# Substitutions in a nanobody against TolA

The target is the protein TolA from Xanthomonadaceae.

Target sequence: MTAAAATAQPTAGQGGTNTDLSAKYAAAIQQKVLAQWVRPPSVPPGQKCSINIRQLPGGTVMEAKVAPGCPYDEAGQRSIEAAVLSAQPLPYRGFESVFQRNLTFVFTPQD

Starting nanobody, numbered sequentially along the chain: QVQLVESGGGSVQAGGSLRLSCAASGVTISSYVVGWFRQAPGKQREFVAAIPPSGRTTYYADSVKGRFTITRDNAKNTMYLQMDSLKPEDTAVYYCNAWDYYSNDPDYDYWGQGTQVTVSS

The two are predicted to dock like this:
Amino acid sequence: MTAAAATAQPTAGQGGTNTDLSAKYAAAIQQKVLAQWVRPPSVPPGQKCSINIRQLPGGTVMEAKVAPGCPYDEAGQRSIEAAVLSAQPLPYRGFESVFQRNLTFVFTPQD
Amino acid sequence: QVQLVESGGGSVQAGGSLRLSCAASGVTISSYVVGWFRQAPGKQREFVAAIPPSGRTTYYADSVKGRFTITRDNAKNTMYLQMDSLKPEDTAVYYCNAWDYYSNDPDYDYWGQGTQVTVSS
């Protein structure tokens, strides 16, 4: 993982069970979004921020909006929204059965 | 109870136009994302176009961009797909779809029965 690692977590409807494909889906989203994230110096390690993503089948993002309670400043919040938008189309091919129209993606910067 | 009913399908020569309609009843679609999907024989259903509740931004698959136009008329609880410059590759059953912008609950994800579009070369 890079020093700016973040995790993606599906909405509560995912089940949180032993399905391998759901885990691969979350990892693929995480990898693509993190590749686009330009982390501002103001975002400290260990601080979590959730972003709500609304997407179309095929991975086009309609909306990426920081959830209430995010501890990041304005620059931090804009950077994670931009990372999600720049990562579109989000992974879709091969993940159709675990696809979610509404996602929550949790940024957890490491180091 | 909730129904989405497509109309306007049919047969047309390549280069022609068709306009599909999708009328909703039993639900008010003004807060929904509404869209069109299509399925050709032997293929998986694919996204064609969508218009969210705001109506400010429309979304299209690359294969139809510039040729198809999605609109909605919330007063008539109806959405439309104008299909211009039709190609044989557009031959498919077209389904309208409405889903709640704010929910993953499948009880708020509605599909029509489909309307056939056939484009002859």

All structures and outcomes here come from comparing computed predictions, and none is measured.

## Pro52Ser and Tyr59Ile

With Pro52Ser and Tyr59Ile, both in the binder's CDR2 loop, predicted affinity falls far below that of the starting design. Pro52 only grazes target Met62, but Tyr59 lies against target Leu56, Thr60 and Met62. Losing that broad ring may matter, although the variant has no reliable pose in which to check.

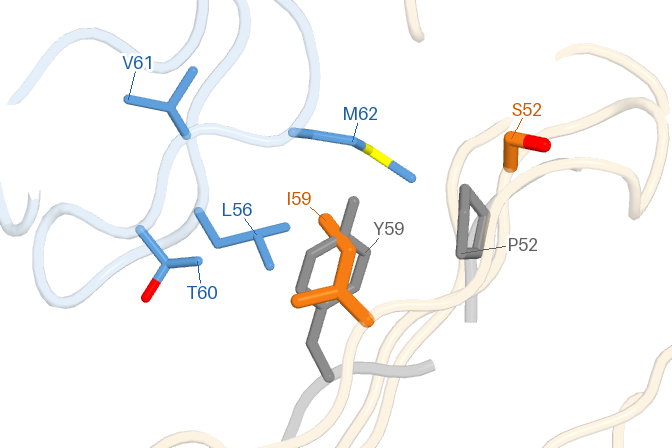
Tyr59Ile and Pro52Ser near target Leu56, Thr60 and Met62, with old side chains gray, new ones orange and target residues blue. In every panel, a dashed line is a polar contact in that particular model; the description keeps to bonds found in a majority of the models.

## Ala50Arg, Tyr101Arg and Asp109Gln

Combining Ala50Arg in CDR2 with Tyr101Arg and Asp109Gln in CDR3 gives a variant that ranks worse than the start. Originally, Ala50 touches target Leu56, Tyr101 hydrogen-bonds to target Arg54 and Glu63, and Asp109 forms a salt bridge with target Arg101. The new contacts are uncertain, but adding positive charge while removing an acid probably suits this arginine-bearing surface poorly.

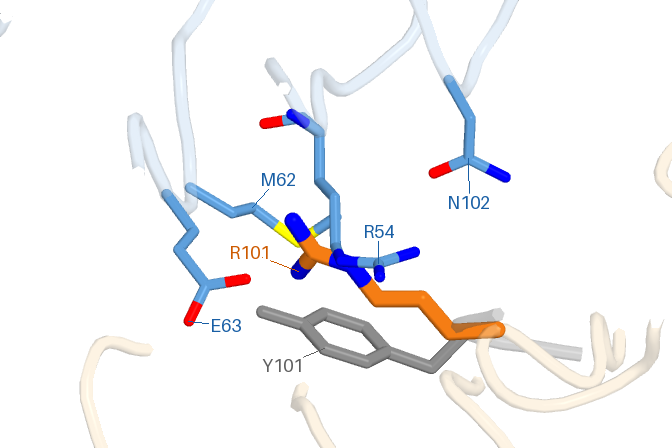
Tyr101Arg laid onto the earlier pose, with target Arg54, Met62, Glu63 and Asn102.

## Pro52Ser, Thr57Arg and Trp99Gly

With Pro52Ser and Thr57Arg in CDR2 and Trp99Gly in CDR3, predicted affinity rises. Thr57 has no steady partner, whereas the longer, positive Arg57 forms a salt bridge with target Glu63. Gly99 gives up tryptophan's packing against target Leu56 and Arg101, only brushing the latter, and Ser52 makes no lasting contact.

Elsewhere, binder Tyr102 loses its packing against target Arg54, and binder Ser103 its backbone hydrogen bond to target Asn102. In the binder's framework, Gln44 now meets target Arg93 and Trp111 meets target Pro57. The new charge pair may help, as may a closer fit without the bulky Trp99, but their shares cannot be separated. All three substitutions are carried forward.

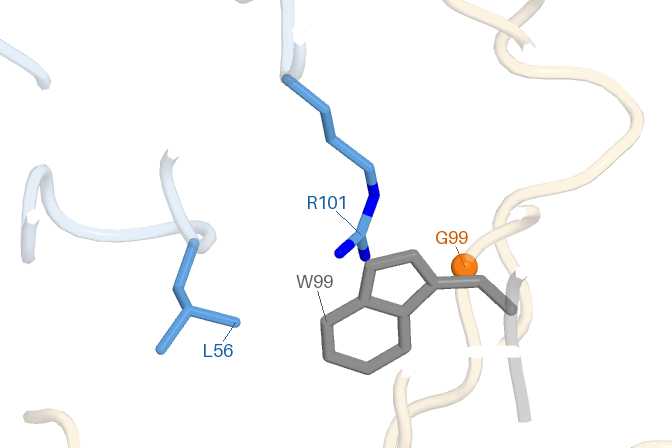
Trp99Gly beside target Leu56 and Arg101.

## Asn97Leu and Gly99Asn

The CDR3 pair Asn97Leu and Gly99Asn ranks far worse than the best design so far. Asn97 hydrogen-bonds to target Arg101, which a leucine side chain cannot do, and Asn99 adds bulk near the same arginine. Either could be responsible, and the prediction settles on no dependable pose.

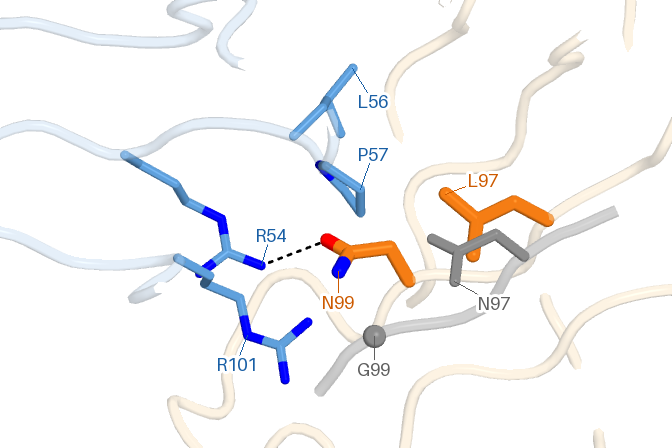
Gly99Asn and Asn97Leu with target Arg54, Leu56, Pro57 and Arg101.

## Ala50Asn, Asn97Met and Tyr101Val

Together, Ala50Asn, Asn97Met and Tyr101Val have a strongly negative predicted effect. The variant cannot be placed with confidence, so only the old contacts offer clues. A polar amide replaces the methyl group against target Leu56, methionine is a poor substitute for the asparagine bonded to target Arg101, and valine lacks the ring that lies along target Arg54.

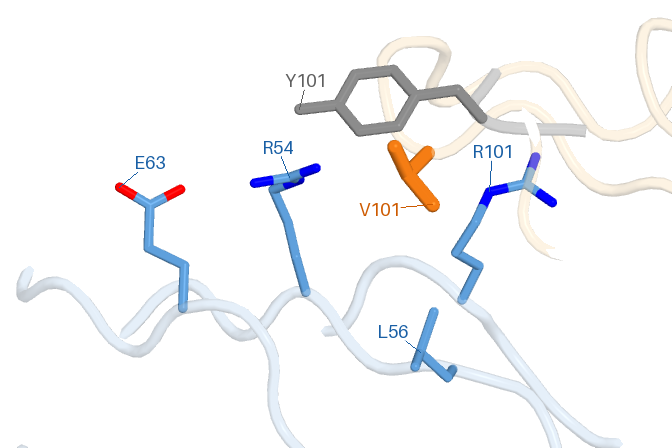
Tyr101Val with target Arg54, Leu56, Glu63 and Arg101.

## Ala50Phe and Ser103Thr

The variant carrying Ala50Phe in CDR2 and Ser103Thr in CDR3 underperforms heavily in silico, and its pose is uncertain. Ala50 already reaches target Leu56, while Ser103 only skims target Asn102. A phenyl ring may be too large for the space despite being hydrophobic, though the threonine could also contribute.

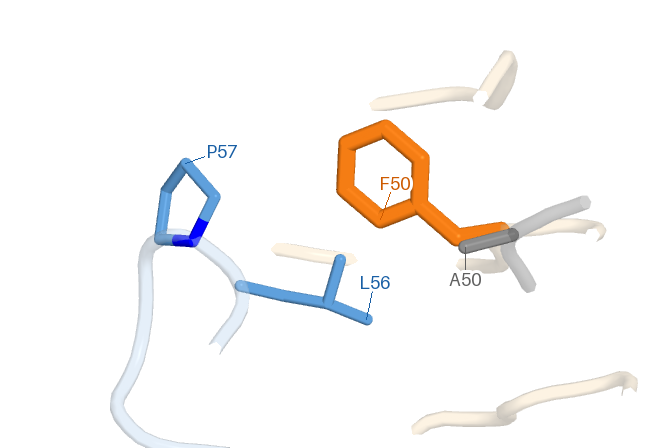
Ala50Phe beside target Leu56 and Pro57.

## Ser31Lys, Gly99Tyr and Tyr101Trp

When Ser31Lys in CDR1 joins Gly99Tyr and Tyr101Trp, predicted affinity falls sharply. Ser31 has no regular contact with the target, so suspicion rests more on the larger rings in CDR3. They may crowd target Arg101 and disturb the backbone hydrogen bond from binder position 101 to target Arg54, but no trustworthy pose confirms this.

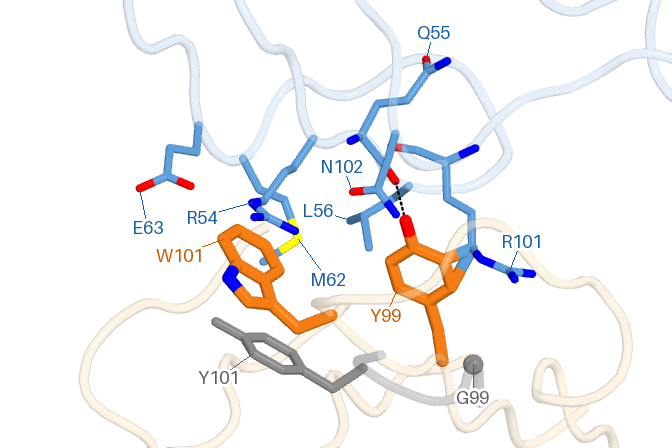
Tyr101Trp and Gly99Tyr among target Arg54, Leu56, Met62, Glu63 and Arg101.

## Arg56Gly and Tyr59Ile

The CDR2 pair Arg56Gly and Tyr59Ile outperforms the best design so far in silico, and both are kept. Binder position 56 has no steady contact before or after. Ile59 loses tyrosine's hydrogen bond to the backbone of target Met62 but still packs against that residue. Binder Arg57 now bonds to that backbone and leans on the methionine, and binder Val33 gains contact with target Leu56.

A flexible glycine and a smaller neighbor may let Arg57 settle into this role. Notice that the design now contains both Pro52Ser and Tyr59Ile, the pair that ranks far worse in the starting background. A substitution's effect can depend on the residues around it.

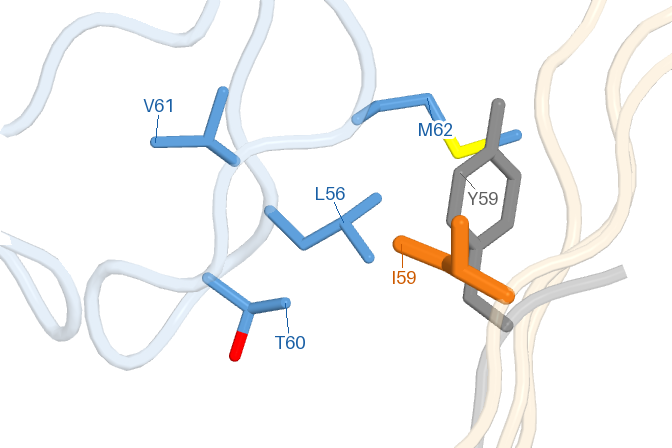
Tyr59Ile with target Leu56, Thr60, Val61 and Met62.

## Gly99Trp and Tyr101Glu

Gly99Trp with Tyr101Glu is far inferior by the score. Locally the contacts look attractive: Trp99 again packs against target Leu56 and Arg101, and Glu101 forms a salt bridge with target Arg54. However, tyrosine's hydrogen bond to target Glu63 and its backbone bond to target Arg54 disappear. The pose also shifts, taking binder Val33 off target Leu56 and Met62, and binder Ala50 off target Leu56. The gains apparently cannot make up for the disturbed fit.

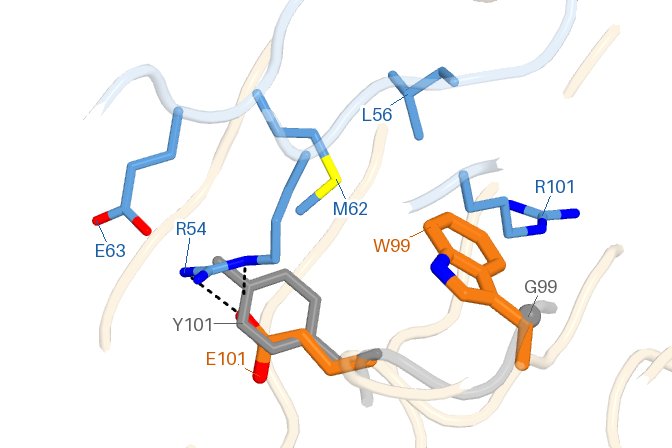
Tyr101Glu and Gly99Trp with target Arg54, Leu56, Met62, Glu63 and Arg101.

## Tyr32Leu

On its own, Tyr32Leu in CDR1 has a positive predicted effect and is carried forward. Neither side chain makes steady contact with the target. Binder Tyr101 gains packing against target Met62, while binder Asn104 loses a hydrogen bond to target Asn102. The contacts do not clearly explain the gain, which may come indirectly from how the loops sit.

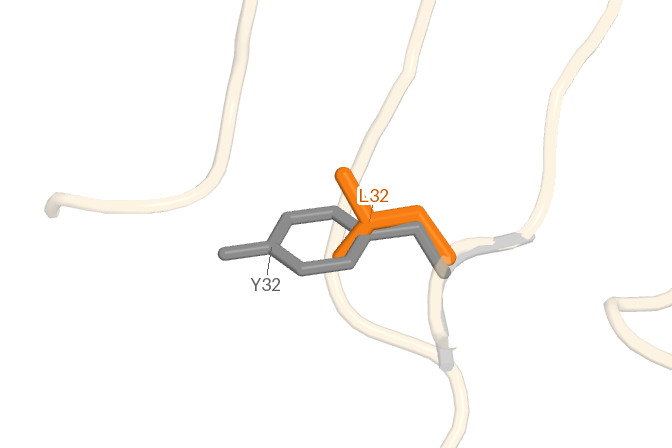
Tyr32Leu, with no target residue near enough to draw.

## Tyr102Val

The single CDR3 substitution Tyr102Val ranks worse. Both side chains only graze target Arg54 and Asn102, but the neighboring binder Tyr101 loses its backbone hydrogen bond to target Asn102. Valine branches close to the main chain and may favor a loop shape less suited to that bond.

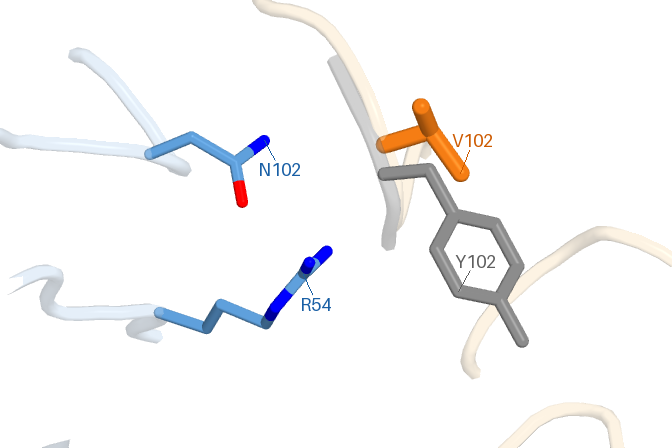
Tyr102Val near target Arg54 and Asn102.

## Tyr108Phe

Tyr108Phe, also in CDR3, leaves predicted affinity about the same. Either ring makes only marginal contact with target Arg101, which suggests that the hydroxyl contributes little. The best design so far keeps its tyrosine.

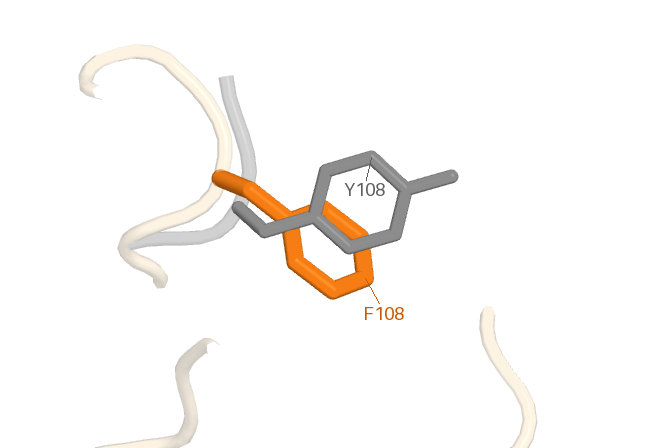
Tyr108Phe, with no target residue close enough to be shown.

## Asn97His, Gly99Asn and Asp109Pro

With Asn97His, Gly99Asn and Asp109Pro, predicted affinity falls steeply and no convincing pose emerges. These binder positions all face target Arg101, with Asn97 supplying a hydrogen bond and Asp109 a salt bridge. Proline removes the charge and constrains the backbone, while the other substitutions add bulk, so the arginine's site is probably disrupted.

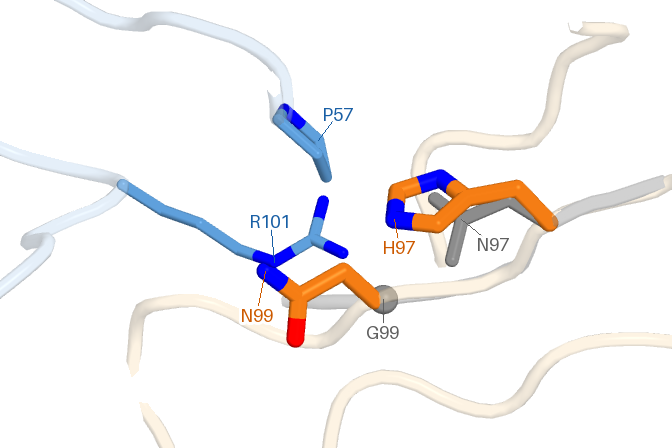
Gly99Asn and Asn97His laid onto the earlier pose, with target Pro57 and Arg101.

## Gly99Leu and Asn104Gln

Pairing Gly99Leu with Asn104Gln in CDR3 gives a variant that ranks far worse. Asn104 rests against target Gln100 and Asn102 and hydrogen-bonds to the backbone of target Arg101 and Asn102. Glutamine has the same amide on a longer arm and may overshoot, or leucine may crowd target Arg101. With the pose unresolved, both explanations stay open.

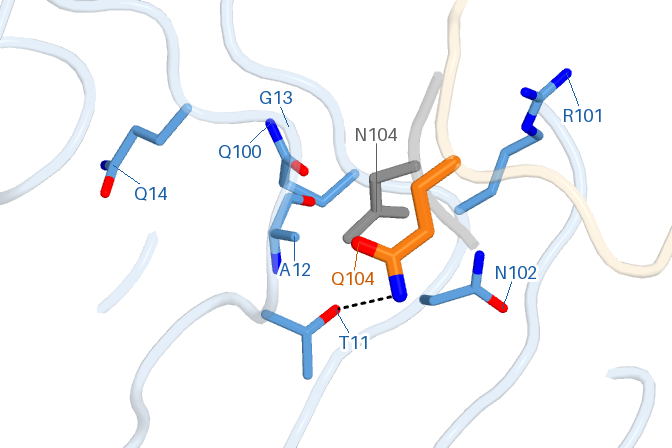
Asn104Gln with target Thr11, Gly13, Gln100, Arg101 and Asn102.

## Tyr101Ser

Tyr101Ser alone has a large negative predicted effect. The tyrosine packs against target Arg54 and Met62, hydrogen-bonds to target Glu63, and uses its backbone to bond with target Arg54 and Asn102. Serine retains only the packing against Arg54.

Binder Tyr102 gains contact with that arginine, but binder Val33 leaves target Leu56 and binder Ser103 loses its backbone bond to target Asn102. Because even backbone bonds vanish when only a side chain changes, the tyrosine appears to hold this stretch of CDR3 in place.

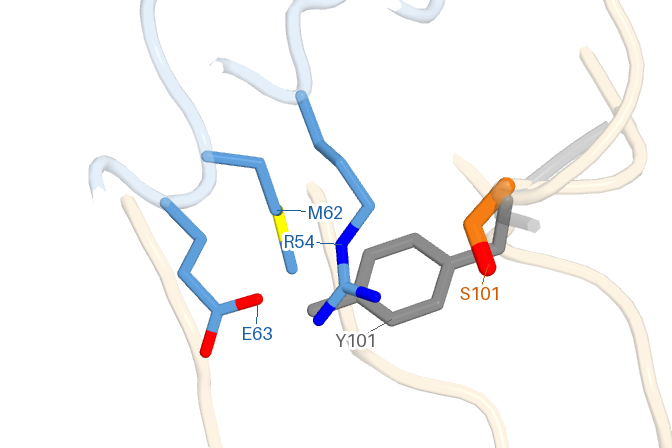
Tyr101Ser with target Arg54, Met62 and Glu63.

## Val33Pro, Gly99Val and Asp109Asn

Val33Pro in CDR1, combined with Gly99Val and Asp109Asn, underperforms by a wide margin in silico. Proline may distort the backbone where Val33 meets target Leu56 and Met62. Near target Arg101, valine adds bulk and neutral asparagine cannot keep the salt bridge. These remain inferences, since the variant's placement is unreliable.

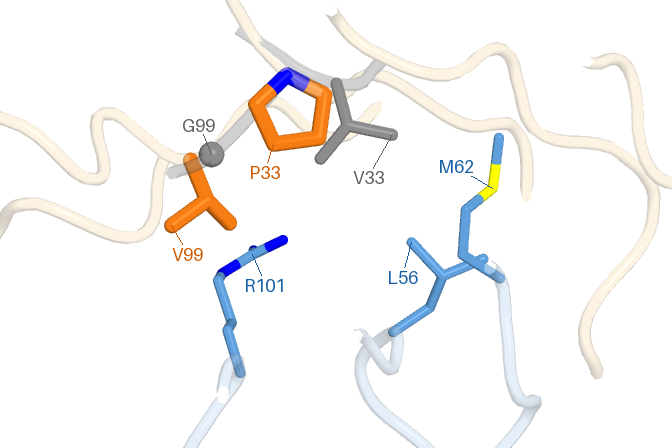
Val33Pro and Gly99Val laid onto the earlier pose, with target Leu56, Met62 and Arg101.

## The final design

The best design overall carries Tyr32Leu, Pro52Ser, Arg56Gly, Thr57Arg, Tyr59Ile and Trp99Gly. It ranks far better than the start, and its interface is predicted with confidence.

Final sequence: QVQLVESGGGSVQAGGSLRLSCAASGVTISSLVVGWFRQAPGKQREFVAAISPSGGRTIYADSVKGRFTITRDNAKNTMYLQMDSLKPEDTAVYYCNAGDYYSNDPDYDYWGQGTQVTVSS

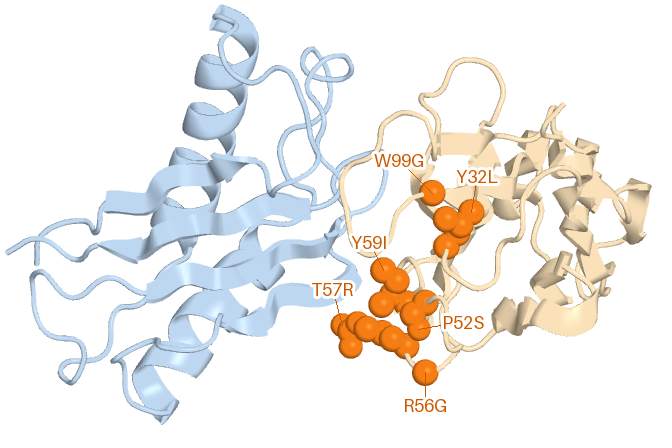
The whole final complex, with the target pale blue, the binder pale orange and side chains that differ from the start as orange spheres.

## What this target wants from a binder

The predictions favor compact hydrophobic side chains over target Leu56 and Met62, supplied by binder Val33, Ala50 and Ile59, with binder Arg57 reaching the methionine's backbone. The binder's framework extends this surface: Phe37 and Trp111 meet target Pro57, Phe47 meets target Leu56 and Thr60, and Gln44 meets target Arg93.

In CDR3, the clearest preference is for Tyr101, whose ring and hydrogen bonds engage target Arg54, Met62, Glu63 and Asn102. Tyrosine is also preferred to valine at binder position 102. The best-ranked designs keep polar Asn97 and acidic Asp109 facing target Arg101, the short amide of Asn104 against the target backbone, and glycine at binder position 99.

The predictions argue against replacing binder Tyr101. They also disfavor enlarging binder Ala50 or Gly99 and removing the polar partners of target Arg101, although those substitutions appear only in combinations, so their individual costs remain uncertain.